The binder covers a patch where a short stretch of helix runs into a loop, next to a strand and its adjoining turn. This surface belongs to a STAS domain-containing protein from Balneolaceae, and the binder is a nanobody.

Target sequence: MNIIDTHKEGQVLSVTIHSHFNLRTKNKIESRLTPGINKLTINLINCNFIDSEGVIFLHEWLKSGNDLLLKKPPPIFFEILEILELDDLWDLENIIIN

Starting nanobody: QVQLVESGGGLVQAGGSLRLSCAASGLTFSSYNLGWFRQAPGKEREFVAAIDLEGEPDYADSVKGRFTISRDNSKNTQYLQMNSLKPEDTAVYYCAALNALLDEFGGRTIYWGQGTQVTVSS

Structure prediction before any mutation:
Amino acid sequence: MNIIDTHKEGQVLSVTIHSHFNLRTKNKIESRLTPGINKLTINLINCNFIDSEGVIFLHEWLKSGNDLLLKKPPPIFFEILEILELDDLWDLENIIIN
Amino acid sequence: QVQLVESGGGLVQAGGSLRLSCAASGLTFSSYNLGWFRQAPGKEREFVAAIDLEGEPDYADSVKGRFTISRDNSKNTQYLQMNSLKPEDTAVYYCAALNALLDEFGGRTIYWGQGTQVTVSS
Repeated sequence: MNIIDTHKEGQVLSVTIHSHFNLRTKNKIESRLTPGINKLTINLINCNFIDSEGVIFLHEWLKSGNDLLLKKPPPIFFEILEILELDDLWDLENIIIN
Repeated sequence: QVQLVESGGGLVQAGGSLRLSCAASGLTFSSYNLGWFRQAPGKEREFVAAIDLEGEPDYADSVKGRFTISRDNSKNTQYLQMNSLKPEDTAVYYCAALNALLDEFGGRTIYWGQGTQVTVSS
């Protein structure tokens, strides 16, 4: 079973995560992040869990000045953002799509 | 101490070919996503080519079909084969390496070489 599917076009890496967004999934995404990529689009429709490794990775991605789109993040994602006090730092309206 | 050293640049006639090399010390390319960028006078540094840990290459539209990136992890070296060169390819070419093994300790650090000049005459 593939834990993620990826596709690159231009400077965009598109990812679909099929189970958990955790350290293993983060590492697979990072193995595809070449120096020219500046936008990450992550489809979370099939992702039922994200942990702090996943959220911290996305935070560092945004801190580096890159673009992020998240499709259908699971409810736990928003709980972790609030706990980590990131919900006020992220431009959620422009990052999250449904 | 991390050091990336480019070589193989020079002067070439339009339509010609060059092969750039980038050798690394102080890091092991097998753990890095690699790339090439270029900067022409008065312009911002622009993406040229990249190759990831999966061995999948990616190219800027302006060089697709003419340039080929490759890596040889046993020699700690990456290469850019540049064919059908045009005057518009004239630039300083920079080797880049991004650590794909970074975890809770690091951000996204890109290591850069010093650059090698490529000049394509018409």

Residues are numbered sequentially along each chain, not by an antibody scheme. All structures and outcomes here come from computation, and none has been checked by experiment. Each step makes one swap in the nanobody and is compared with the best design so far.

Step 1. In CDR3, A96 rests against target P35. What does A96R do?

Prediction: The swap is predicted to impair binding severely, and no reliable pose emerges. A long, charged arginine probably cannot fit where a methyl group meets the proline ring.

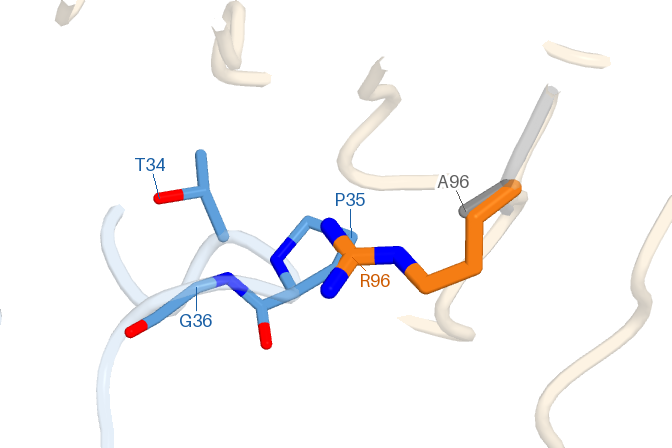
A96R, laid onto the earlier pose, beside target T34, P35 and G36, with the old side chain gray, the new one orange and target residues blue. Each close-up shows one of several predicted models, with close polar atoms joined by dashes; the text goes by what most predictions agree on, which may be fewer bonds.

Step 2. A100 in CDR3 grazes target E30 and S31. How does A100S fare?

Prediction: Predicted affinity falls sharply, and the binder's placement becomes uncertain. Alanine's faint contacts do not explain why an added hydroxyl costs so much.

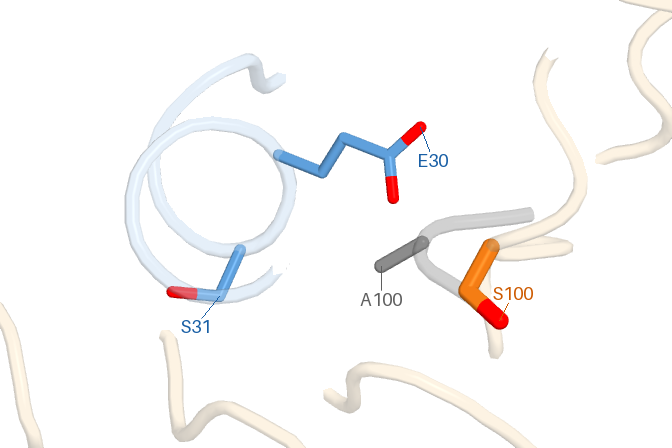
A100S with target E30 and S31.

Step 3. D103 in CDR3 has no lasting contact with the target. Does D103Y matter?

Prediction: Predicted affinity stays about level. The tyrosine lies against target E60, but the added contact brings no evident benefit, so the starting design stands.

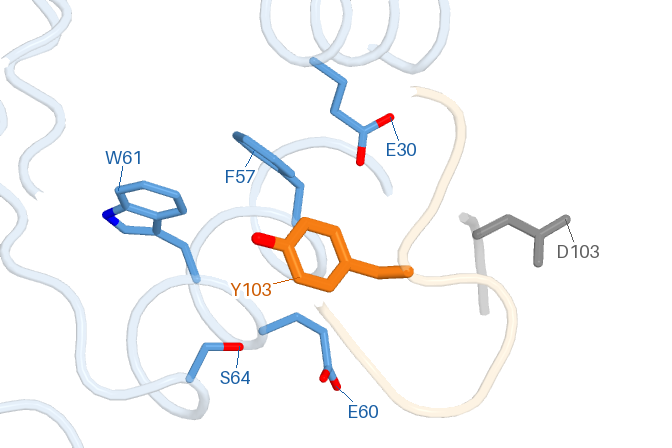
D103Y, with the old binder laid onto the new pose, near target E60 and W61.

Step 4. N33 in CDR1 hydrogen-bonds to the backbone of target E30 and L33 and sits against target L33 and T34. What follows from N33Y?

Prediction: Predicted affinity falls steeply, with no dependable model of the complex. The bulky ring likely crowds a place where a compact amide could bond to the target's main chain.

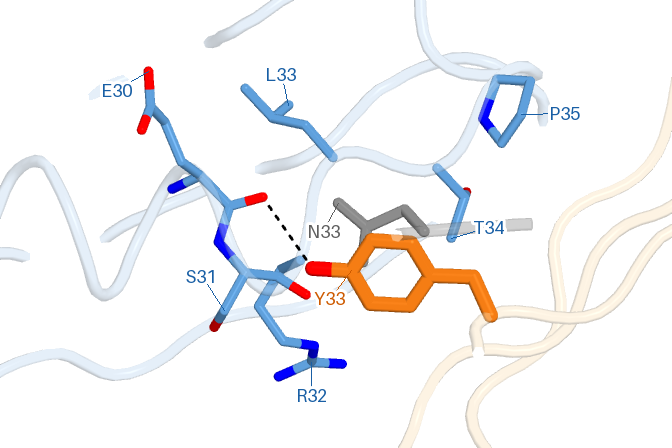
N33Y with the target stretch from E30 to P35.

Step 5. L101 in CDR3 makes no consistent target contact. What happens with L101F?

Prediction: This swap is predicted to improve binding and is carried forward. The phenylalanine meets target N27, suggesting that its broad ring reaches surface that leucine misses.

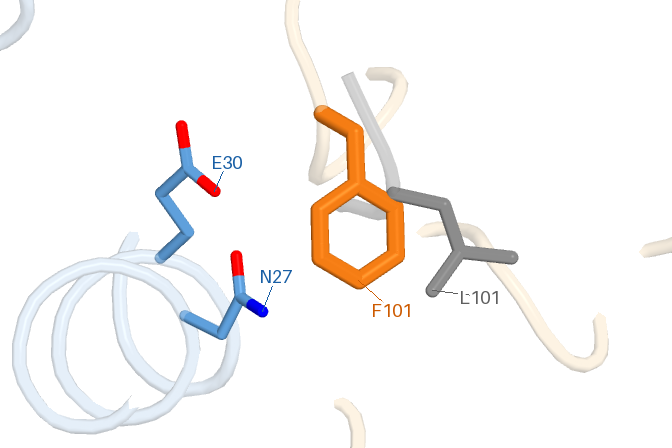
L101F with target N27 and E30.

Step 6. Next along CDR3, L102 leans on target E60. What is the effect of L102S?

Prediction: There is little change in predicted affinity, and leucine stays. Serine hydrogen-bonds to target E30 through its backbone and side chain, which may offset the lost packing.

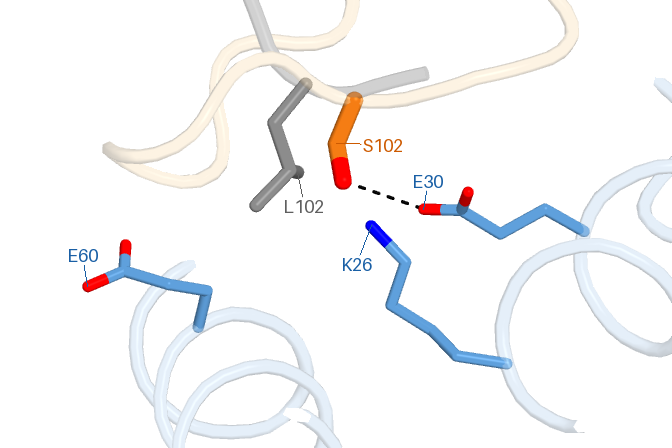
L102S with target K26, E30 and E60.

Step 7. The binder's L34, in CDR1, brushes target T34 and P35. How does L34Y compare?

Prediction: Predicted affinity falls. Tyrosine touches the same residues just as lightly, so the contacts offer no explanation. This position usually faces a nanobody's core, where a larger side chain might disturb the fold.

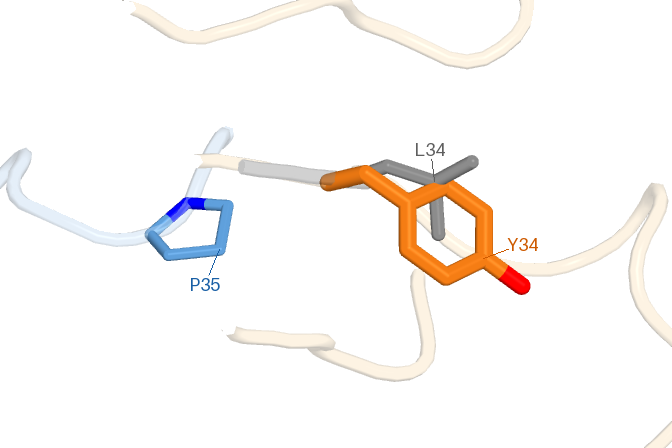
L34Y with target P35.

Step 8. D58 in CDR2 only skims target G10. What does D58N change?

Prediction: Predicted affinity rises, and D58N joins L101F in the best design so far. The asparagine lies against target K8 and hydrogen-bonds to target T34 and the backbone of target G10. An amide can donate hydrogen bonds as well as accept them, which plausibly suits this spot better than a carboxylate.

The neighbours adjust too. Binder E56 gains a salt bridge to target K8, binder F47 meets target Q11, and binder R108 bonds to the backbone of target L33. Binder L53 and E54 lose their hydrogen bonds to target S31, and binder A96 loses its packing against target P35.

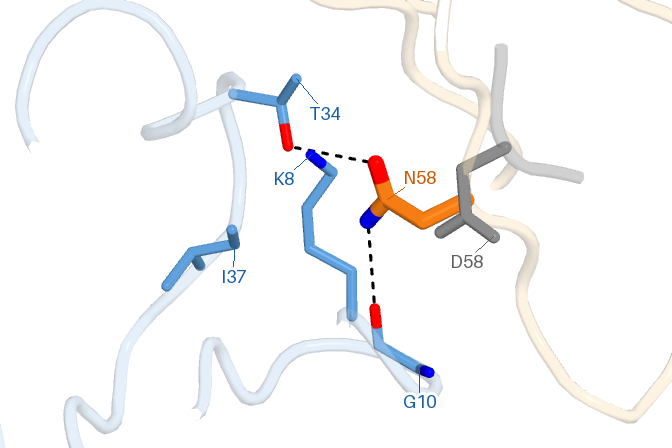
D58N with target K8, G10, T34 and I37.

Step 9. L98 in CDR3 presses against target P35. What comes of L98Y?

Prediction: The swap is predicted to impair binding greatly. The pose shifts, with tyrosine meeting target S31 and bonding to its backbone. Other contacts form, but binder N33 loses its hydrogen bonds to the backbone of target E30 and L33. The ring probably cannot take leucine's place beside the proline.

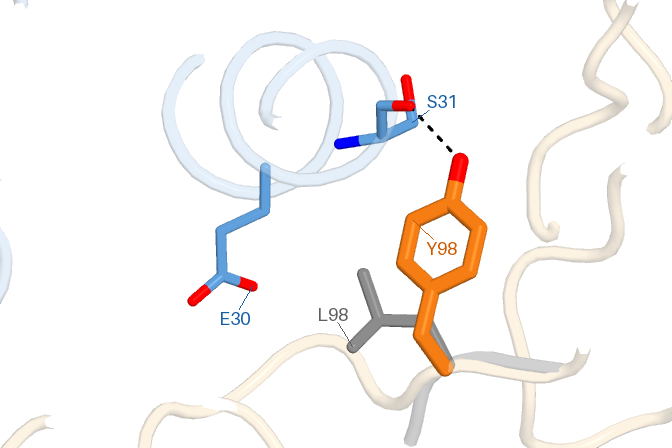
L98Y, with the old binder laid onto the new pose, near target E30 and S31.

Step 10. E54 in CDR2 lies along target R32 and forms a salt bridge with it. How does the shorter acid of E54D do?

Prediction: Predicted affinity holds roughly steady, and glutamate is retained. Aspartate gives up the packing, and nearby contacts rearrange, but the salt bridge survives. Charge may matter more than length here.

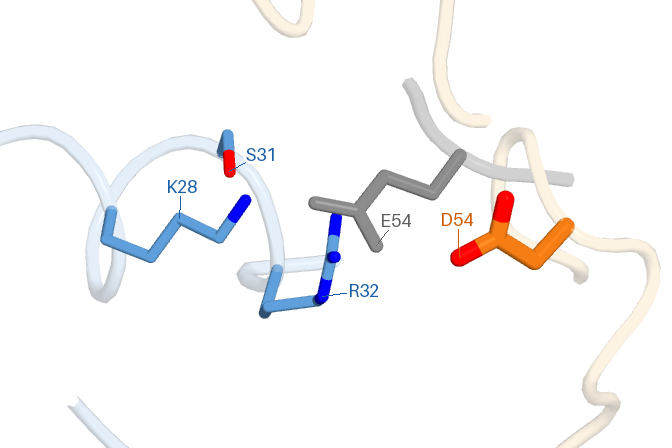
E54D with target K28, S31 and R32.

Step 11. Binder A100 still lightly touches target E30 and S31. What about A100P?

Prediction: Binding is predicted to be much the same, so alanine remains. Proline makes equally faint contacts, while binder R108 lets go of target L33. The loop apparently tolerates a more rigid residue here.

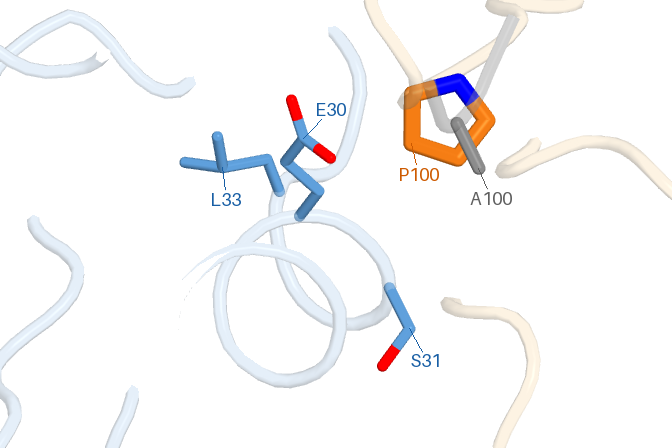
A100P with target E30, S31 and L33.

Step 12. D52 in CDR2 forms salt bridges with target K8 and R32, and also rests on that arginine. What does D52N do?

Prediction: Predicted affinity falls a long way, and the binder has no well-defined pose. Asparagine is about the same size but neutral, so the lost charge is the likely cause. The substitution favored at binder position 58 seems unsuitable where the acid pairs with basic side chains.

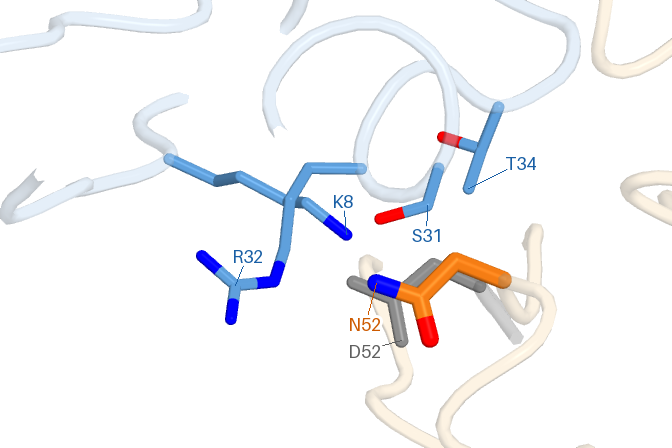
D52N with target K8, S31, R32 and T34.

Step 13. F101 in CDR3 now lies against target N27 and E30. How does F101Y turn out?

Prediction: Predicted affinity hardly moves, and phenylalanine is kept. Tyrosine has no persistent target contact, though binder N33 gains a hydrogen bond to the backbone of target S31, which may compensate.

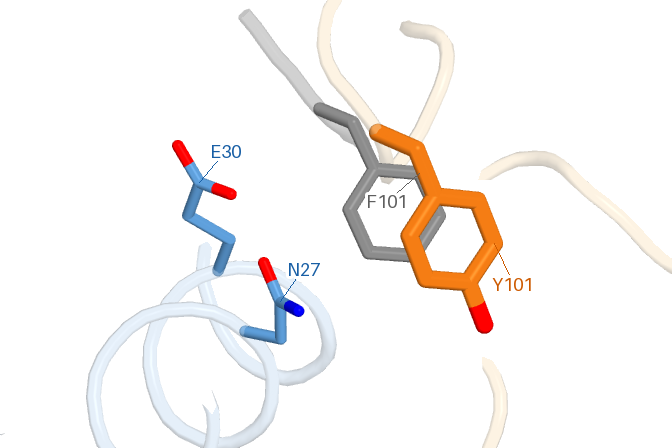
F101Y with target N27 and E30.

Step 14. I110 in CDR3 just reaches target P35. What results from I110S?

Prediction: The swap is predicted to impair binding. Serine makes no regular contact with the target. Despite its light touch, isoleucine may help enclose the proline or support the shape of CDR3.

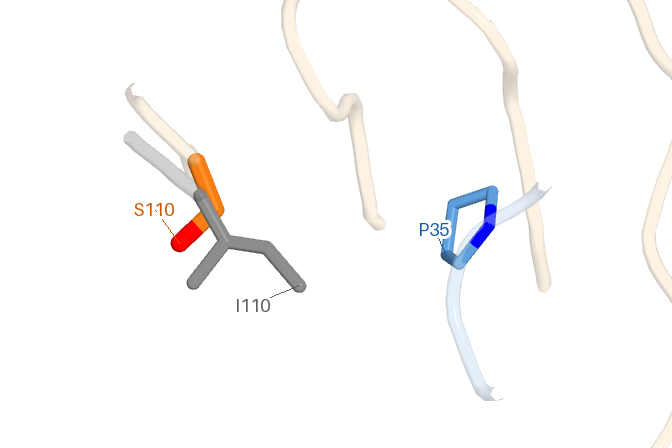
I110S with target P35.

Step 15. The binder's G35, in CDR1, is in glancing contact with target P35. What happens with G35Y?

Prediction: Predicted affinity falls heavily, and no convincing complex is found. Having no side chain, glycine probably leaves room for the target's loop, and tyrosine would fill that room.

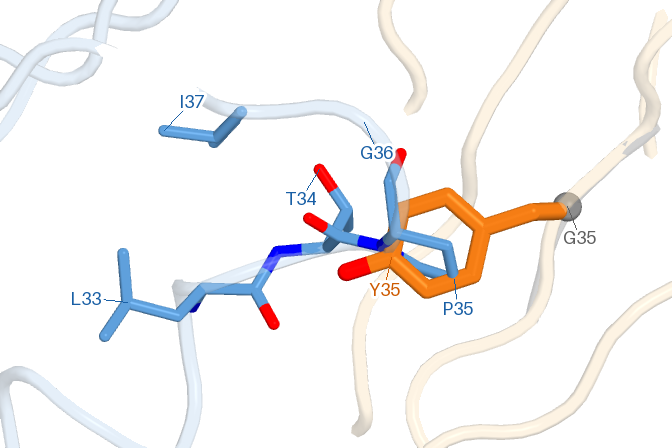
G35Y, laid onto the earlier pose, with the target loop from L33 to I37.

Step 16. Binder A100 remains at the fringe of target E30 and S31. What does A100Y bring?

Prediction: Predicted affinity is essentially unchanged, and the swap is not adopted. Tyrosine settles against both residues, while binder R108 trades its contacts with target L33 for a salt bridge to target E30. Since proline and tyrosine are both tolerated, neither added size nor a hydroxyl alone accounts for the serine result.

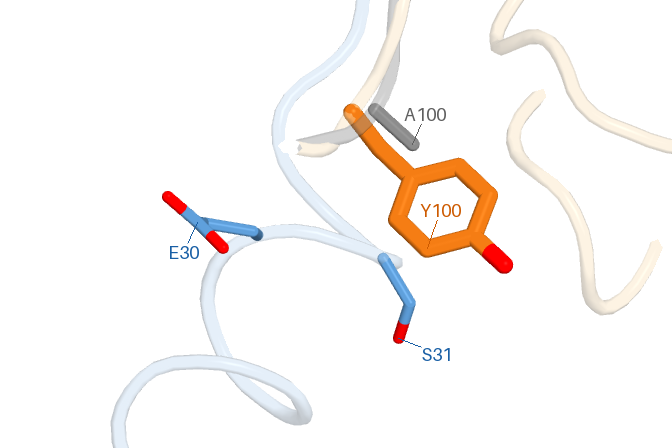
A100Y with target E30 and S31.

Step 17. L53 in CDR2 sits against target S31. How does L53I compare?

Prediction: The swap is predicted to improve binding and is kept alongside L101F and D58N. Isoleucine itself only grazes target S31. However, binder F101 now meets that serine, binder E56 bonds to the backbone of target K8, and binder N33 moves a hydrogen bond from the backbone of target E30 to that of target S31. Branching closer to the main chain may help indirectly, by adjusting how the loops sit.

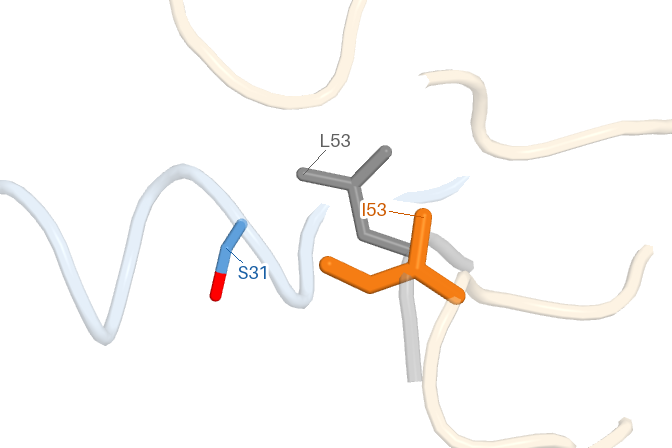
L53I with target S31.

Step 18. A50 in CDR2 is tucked against target T34. What is the effect of A50V?

Prediction: Valine is predicted to impair binding badly, leaving no trustworthy pose. The space against the threonine seems too tight for even a modestly larger side chain.

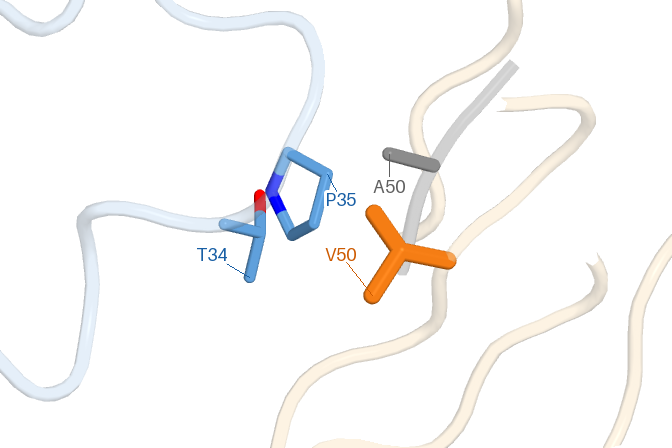
A50V with target T34 and P35.

The best design overall carries L53I, D58N and L101F. Its predicted affinity is far above that of the starting nanobody, and its interface is modelled with confidence.

Final nanobody: QVQLVESGGGLVQAGGSLRLSCAASGLTFSSYNLGWFRQAPGKEREFVAAIDIEGEPNYADSVKGRFTISRDNSKNTQYLQMNSLKPEDTAVYYCAALNAFLDEFGGRTIYWGQGTQVTVSS

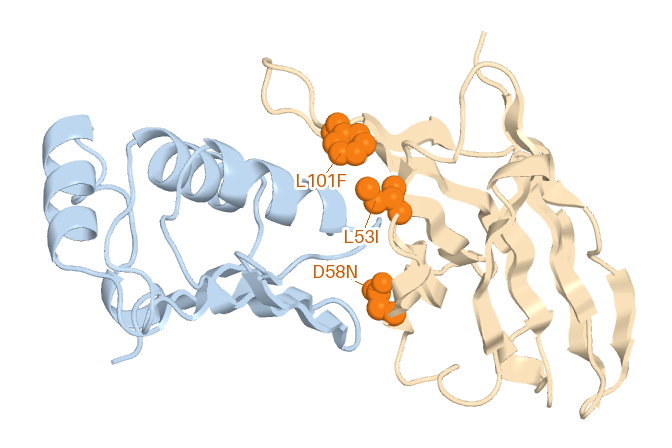
The whole final complex, with the target pale blue, the binder pale orange and the side chains that differ from the start as orange spheres.

The predictions favor a binder that fits closely around the target loop from L33 to G36. That means small residues at binder G35, A50 and A96, nonpolar side chains at binder L98 and I110, and a compact amide at binder N33 to bond with the target's backbone. Binder F37 and R108 also contact this loop, though neither was varied.

Toward target K8 and R32, they favor negative charge, notably at binder D52, with binder E54 and E56 alongside. Binder position 58 does better with a neutral amide that can bond to target G10 and T34. Along the target's helix, isoleucine is preferred at binder position 53 and an aromatic ring at 101.

The changes they disfavor in the binder are added bulk at positions 33, 34, 35, 50, 96 and 98, loss of the charge at 52, and serine at 100 or 110.